# A helical minibinder against a Streptomyces DUF4240 protein

A loop tryptophan, directly after a pair of aspartates, marks this site on the DUF4240 domain-containing protein from Streptomyces. The site also takes in glycine-rich loops and largely acidic helical surfaces.

Target sequence: MPDYGVVRELIEEGLDDWVPVDRLLGLAEDVAQDRAAGFRDVATDLLRWLLTSGLMAVGDLGGSGFEAWPETGDELLAKAVRVLDGFDWNPQGGAYWLANTPKGDAAASGGEEPRSMSHRSRGGGEQPVRGGK

Starting binder: SQLRQIIQLLQAIIQFIERREDPKIARFKVRPHSKVIKRRARENGIKDERVKSFIEYNLDEVEEKIEAADTSLPVDEVLVYLYEILEELEKLQ

Co-folded model of the target and the binder:
Amino acid sequence: MPDYGVVRELIEEGLDDWVPVDRLLGLAEDVAQDRAAGFRDVATDLLRWLLTSGLMAVGDLGGSGFEAWPETGDELLAKAVRVLDGFDWNPQGGAYWLANTPKGDAAASGGEEPRSMSHRSRGGGEQPVRGGK
Amino acid sequence: SQLRQIIQLLQAIIQFIERREDPKIARFKVRPHSKVIKRRARENGIKDERVKSFIEYNLDEVEEKIEAADTSLPVDEVLVYLYEILEELEKLQ
């Protein structure tokens, strides 16, 4: 499991709004420096964990707000990494965004009482709906 | 490290504006960055209350100008606010 504090920081920010992948990269840079590890490997491990744990979705910000990518599983992660490769891992806001899933919202509440009904009723169009309803 | 991350997020906003993105898309992209900058400045990034208030004021002005835009971003006007923040933060490094 990657650095729990970094994962928690990302999903907590995801409670408030969409999270640019640049934020994950900035956190990964700090972790990599602290551990004398490969930056891109740390960032990829964070992405993999968030996606395979079902905590966050990947998408673009378009005319309707967050537009989740259709890919799933290994294909989703492979695309997410390929896009970063295209930016030489320095997208400066040009790549993609992360959005909490309902599971991510629950996990970000920090082991506090579940809010499953409020997560479903949180409409706003800003809540990611990748899993649908 | 918090200060560096704040500066990186601010620079991303500057890029959205310099790319002359559609105002609706710019609003969607700038808002999340602005929220993170404000939160990090309040929590641990910036100790000087006058600097924290300066950051919030200028980001609020940026968001207001973008929200009011119709067909194109007021790029030069918005960049003034953003560079004021960046200049102040670079003094802290």

The binder's helix 1 meets target residues including Glu29, Asp30 and Gln92, while helix 2 crosses target Asp16, Asp17 and Trp18. All structures here are computer models, and each effect on binding is predicted from them rather than measured. Each design mutates the template, meaning the best binder so far.

## 1. Arg19Leu

Binder Arg19, in helix 1, has no lasting contact with the target. Its replacement is predicted to be harmless, and the template stays. Leucine finds no regular partner either, suggesting that the charge here matters little.

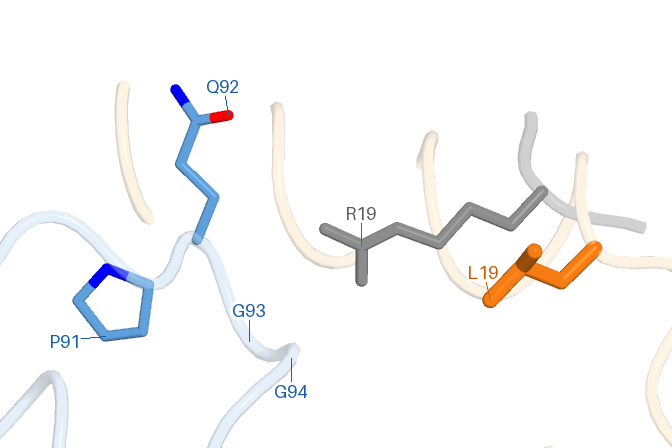
Arg19Leu, with the old side chain in gray, the new one in orange, and target Pro91, Gln92, Gly93 and Gly94 in blue. In every panel, a dashed line is a polar contact in that particular model; only those that persist from model to model count as bonds in the text.

## 2. Lys24Ser + Lys35His

In helix 2, binder Lys24 hydrogen-bonds to the target's Gly63 backbone. Binder Lys35 forms salt bridges with target Asp16 and Asp17 and bonds to the Asp16 backbone. The design ranks far worse. Ser24 loses touch with the target and His35 only grazes Asp16. Lysine's reach and charge probably matter, though neither mutation can be blamed alone.

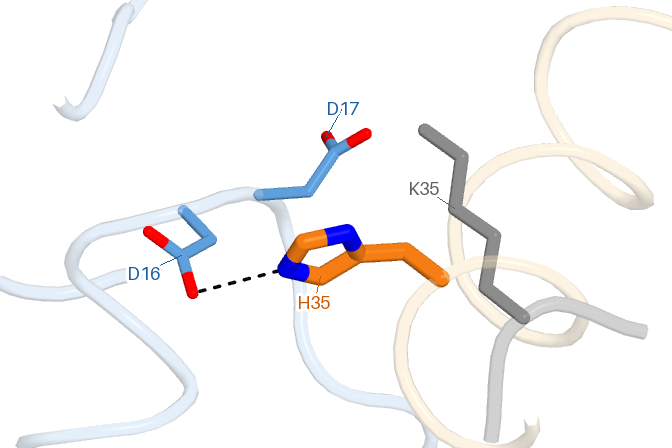
Lys35His beside target Asp16 and Asp17.

## 3. Arg19Phe + Ile25Met

Binder Arg19 has no regular partner, while Ile25 in helix 2 rests against target Gly62. This pair underperforms badly in silico. The binder cannot be placed reliably, so contacts offer no explanation. Since position 19 tolerates leucine, losing the branched isoleucine is a plausible cause, but phenylalanine could also be responsible.

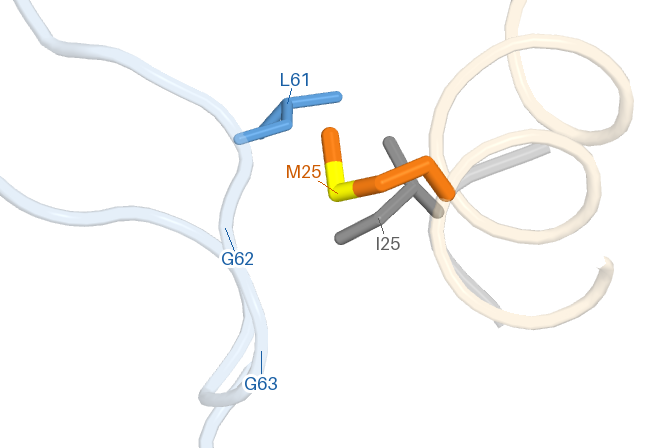
Ile25Met laid onto the template's pose, with target Leu61, Gly62 and Gly63.

## 4. Gln5Leu

From helix 1, binder Gln5 hydrogen-bonds to target Arg23 and Asp30. Leucine is predicted to destabilize the complex severely. No dependable pose emerges, but a hydrocarbon side chain cannot replace the amide's hydrogen bonds and probably suits this charged patch poorly.

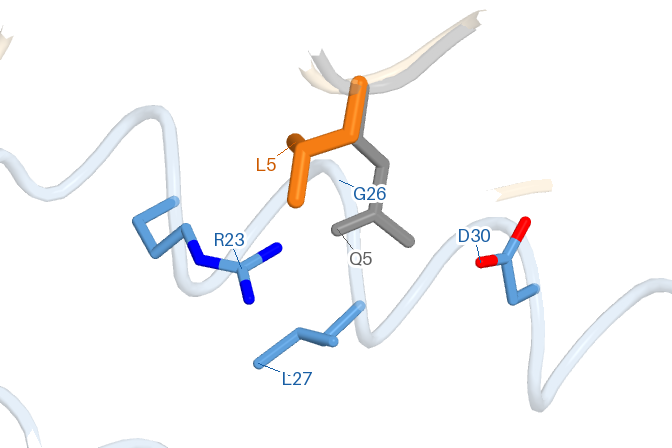
Gln5Leu overlaid on the template's pose, near target Arg23, Gly26, Leu27 and Asp30.

## 5. Phe28Ile

Binder Phe28, in helix 2, lies against target Trp18 and Gly65. With isoleucine, the design ranks worse. The new residue keeps Trp18 but trades Gly65 for target Leu61. A shorter side chain that branches near the backbone may span the space between tryptophan and loop less well.

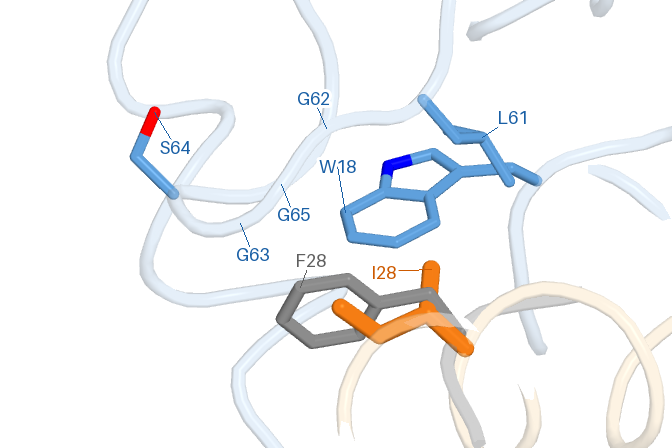
Phe28Ile with target Trp18 and the stretch from Leu61 to Gly65.

## 6. Lys29Thr

Binder Lys29 in helix 2 leans on target Leu61 and Trp97. Threonine is predicted to be very harmful. The resulting pose is uncertain, but lysine's long hydrocarbon stem may cover these hydrophobic residues in a way that threonine cannot.

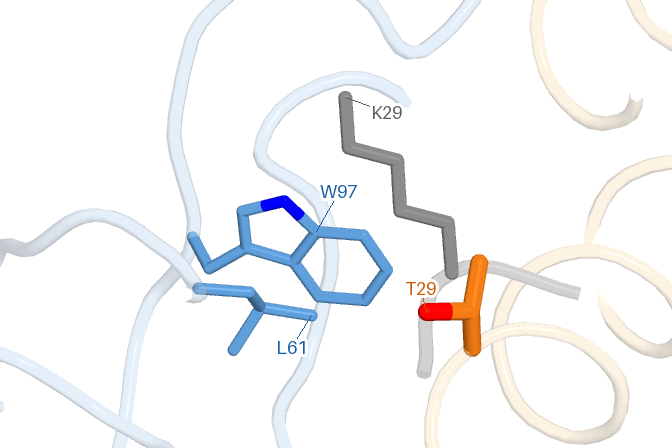
Lys29Thr next to target Leu61 and Trp97.

## 7. Gln15Val

In helix 1, binder Gln15 only brushes target Gln92. The valine design ranks about level with the template and is not carried forward. Val15 makes the same glancing contact, so the glutamine amide seems to contribute little.

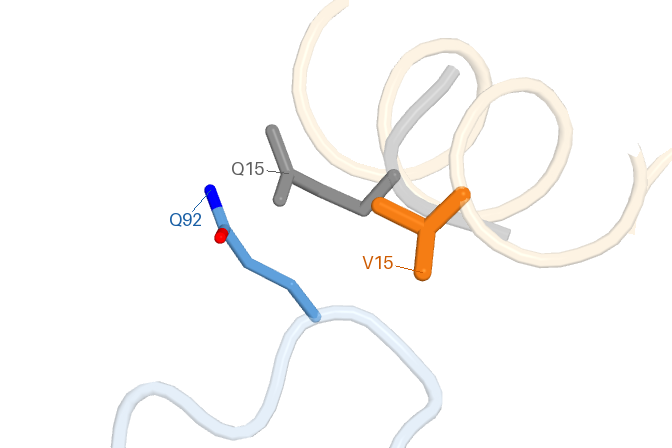
Gln15Val opposite target Gln92.

## 8. Arg31Asn

Binder Arg31 reaches from helix 2 to form a salt bridge with target Asp17. In silico, asparagine underperforms by a wide margin. Its contacts cannot be read with confidence, although a short, neutral residue would necessarily give up the charge pairing, which is the likely cost.

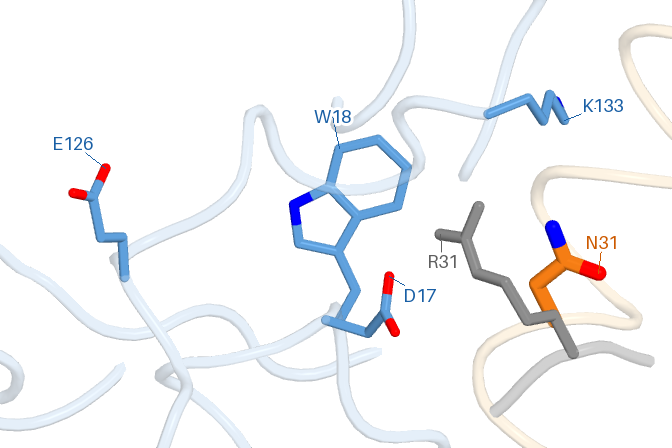
Arg31Asn with target Asp17, Trp18, Glu126 and Lys133.

## 9. Phe28Met

Methionine replaces the binder ring that contacts target Trp18 and Gly65. The ranking is essentially unchanged, and the template keeps phenylalanine. Met28 preserves both contacts. Aromaticity therefore appears dispensable, provided the side chain has a suitable reach and shape.

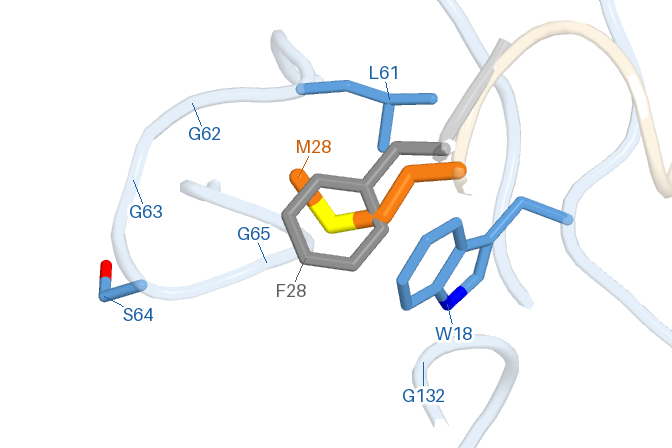
Phe28Met among target Trp18, Leu61 to Gly65, and Gly132.

## 10. Ala12Thr

Binder Ala12, in helix 1, sits against target Gln92. The mutation is predicted to destabilize the complex greatly. The model settles on no trustworthy arrangement, so the cause is unclear. Threonine may crowd a close approach, and it also favors helices less than alanine does.

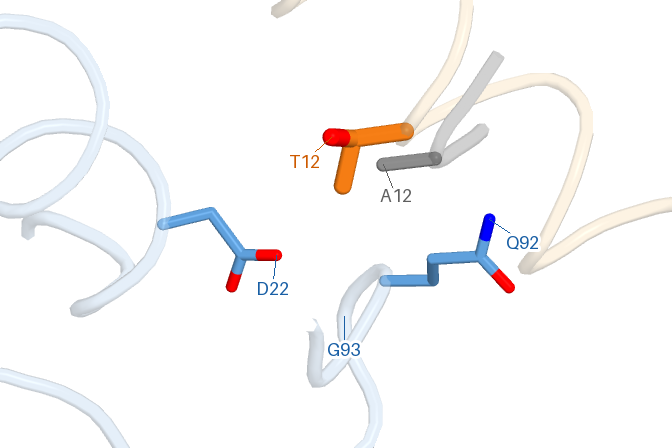
Ala12Thr near target Asp22, Gln92 and Gly93.

## 11. Phe28Trp

This mutation enlarges the binder ring lying on target Trp18 and Gly65. It ranks worse than the template. Trp28 retains those partners and adds target Gly63 and Ser64, so lost contacts do not explain the result. Taken with isoleucine and methionine, it suggests that fit against this loop matters more than bulk.

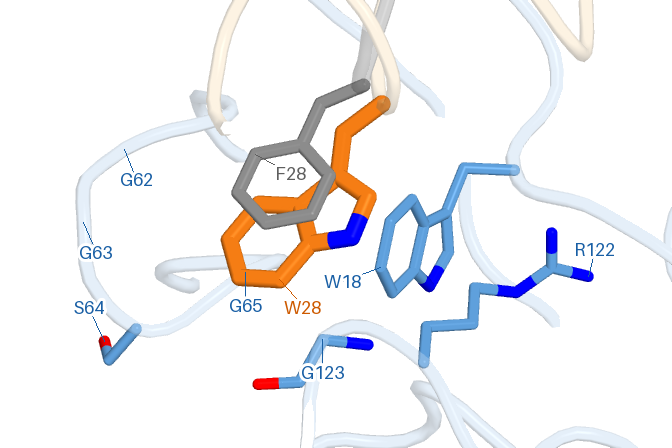
Phe28Trp with target Trp18, Gly62 to Gly65, Arg122 and Gly123.

## 12. Pro32Glu

Binder Pro32 in helix 2 nestles against target Asp17. Glutamate here is predicted to be strongly harmful. No reliable pose is available. Repulsion from target Asp16 and Asp17 is a reasonable guess, and removing proline could also alter the local shape of the helix.

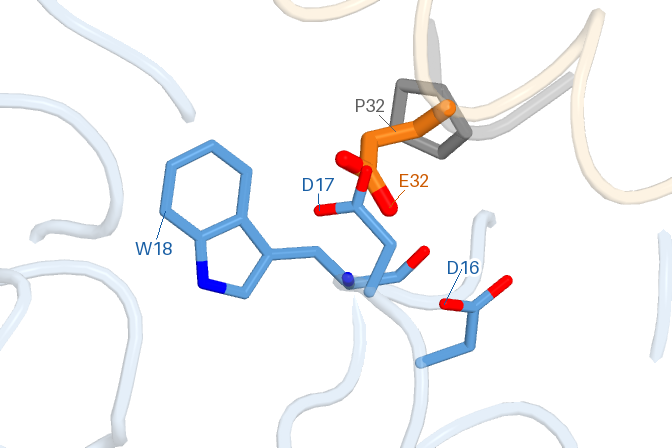
Pro32Glu placed on the template's pose, beside target Asp16, Asp17 and Trp18.

## 13. Gln15Arg + Glu43Lys

Binder Gln15 skims target Gln92, while Glu43 in helix 2 has no persistent target contact. The design outperforms the template in silico and replaces it, carrying both mutations forward. Arg15 now lies against Gln92, whereas Lys43 still lacks a partner. The closer packing may help, as may the positive charge that both mutations add opposite an acidic target. Their separate contributions are unknown.

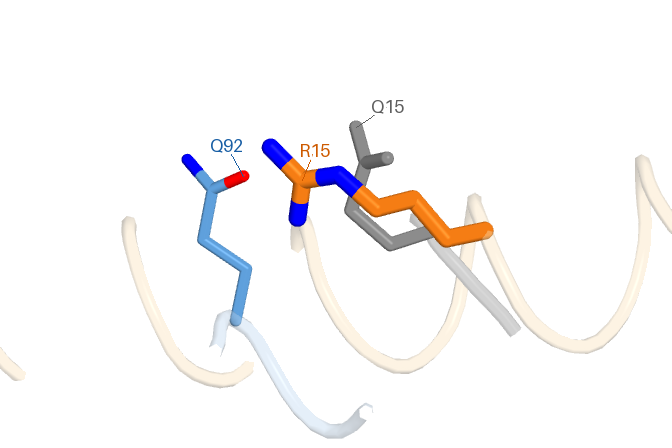
Gln15Arg alongside target Gln92.

## 14. Phe16Tyr + Lys24Arg

Binder Phe16 in helix 1 covers target Gly93, and binder Lys24 hydrogen-bonds to the target's Gly63 backbone. Together the mutations rank far worse than the new template. Tyr16 keeps the packing and adds a hydrogen bond to the Gly93 backbone, but Arg24 hardly meets Gly63.

Elsewhere, binder Lys35 loses its backbone bond and packing with target Asp16, and binder Arg40 switches from target Glu9 to Asp30. Both designs that replace Lys24 lose the Gly63 bond and fare poorly, which hints at its importance, although neither isolates it.

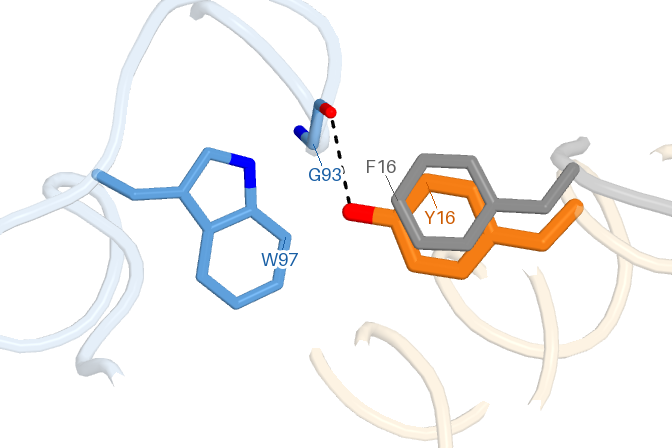
Phe16Tyr with target Gly93 and Trp97.

## 15. Val36Ile

In the current template, binder Val36 of helix 2 makes only faint contact with target Glu13 and Arg23. Isoleucine is predicted to stabilize the complex, and this design becomes the template. Ile36 reaches target Pro20, so its extra carbon probably improves hydrophobic packing. The gain comes even though binder Lys35 loses its packing and salt bridge with target Asp16, and binder Arg39 no longer rests on target Glu13.

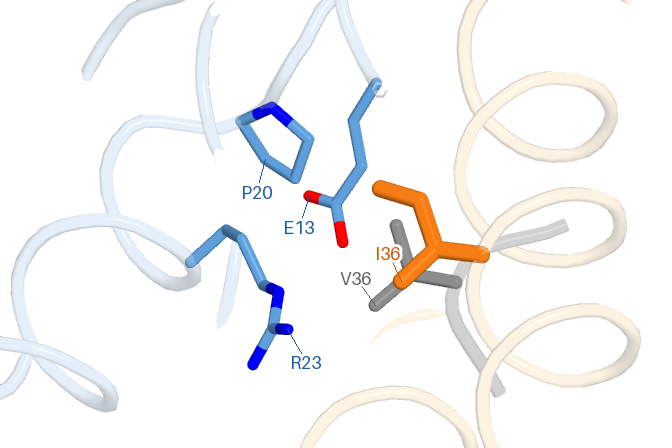
Val36Ile amid target Glu13, Pro20 and Arg23.

## 16. Gln5Arg

Binder Gln5 now lies against target Gly26 and hydrogen-bonds to its backbone, as well as to target Arg23 and Asp30. Arginine underperforms heavily in silico. It stays against Gly26 and forms salt bridges with target Glu29 and Asp30, but the glutamine's hydrogen-bond network is gone. Considered with leucine, this suggests a need for a compact amide that can both donate and accept hydrogen bonds.

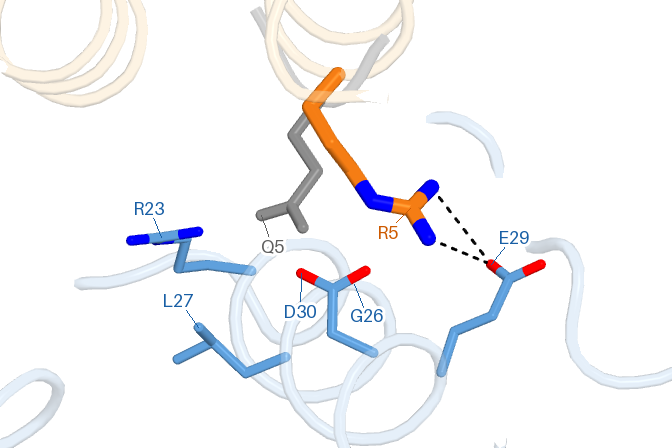
Gln5Arg with target Arg23, Gly26, Leu27, Glu29 and Asp30.

## 17. Leu9Tyr

Binder Leu9, in helix 1, has only a marginal contact with target Pro20. Tyrosine is predicted to be helpful and is kept. Tyr9 settles against target Asp22 and Arg23, where a broad ring with a polar tip plausibly suits the charged surface better. Binder Gln2 gains a hydrogen bond to target Asp30 and binder Lys35 recovers its packing and salt bridge with target Asp16, while binder Gln5 loses its bond to Arg23.

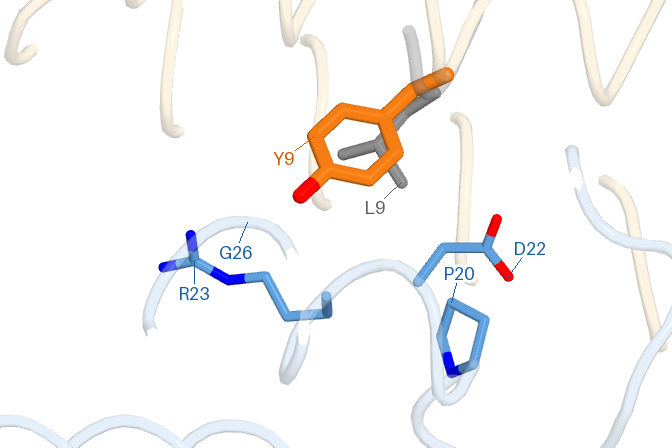
Leu9Tyr near target Pro20, Asp22, Arg23 and Gly26.

## What this target wants from a binder

Design 17 is the best overall, carrying Leu9Tyr + Gln15Arg + Val36Ile + Glu43Lys. It ranks far better than the starting binder, and its interface is predicted with confidence.

Final binder: SQLRQIIQYLQAIIRFIERREDPKIARFKVRPHSKIIKRRARKNGIKDERVKSFIEYNLDEVEEKIEAADTSLPVDEVLVYLYEILEELEKLQ

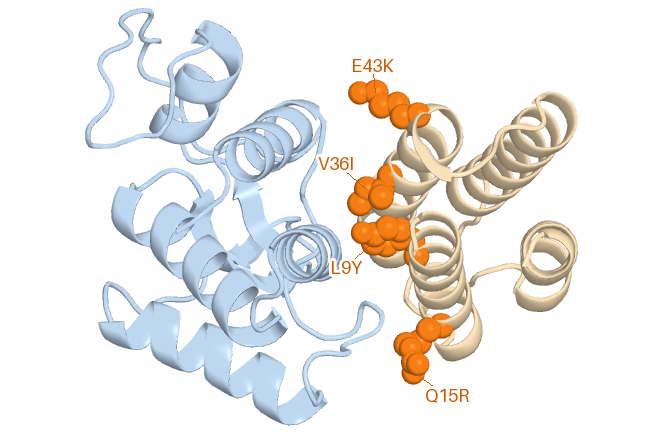
The whole final complex, with the target in pale blue, the binder in pale orange and the side chains that differ from the start as orange spheres.

The predictions favor long, positive side chains on helix 2 facing the target's acids. Binder Arg31 and Lys35 engage target Asp17, with Lys35 also holding Asp16, while binder Arg39 and Arg40 extend the charge pairing to target Glu13 and Glu9. Binder Lys24 and Ile25 seem worth retaining against the glycine-rich loop, though the evidence comes from paired mutations.

For packing, the models prefer phenylalanine or methionine at binder position 28 against target Trp18, lysine at 29 across target Leu61 and Trp97, proline at 32, and isoleucine at 36 against target Pro20. On helix 1 they favor glutamine at 5, tyrosine at 9 and a small alanine at 12. Arginine at 15 is favored in combination with lysine at 43.

Each predicted gain includes a larger residue at a position that previously made only slight contact. The predictions argue against shortening the interface's basic residues, placing an acid beside target Asp17, using isoleucine or tryptophan at binder position 28, or trading the hydrogen bonds of binder Gln5 for hydrophobicity or charge.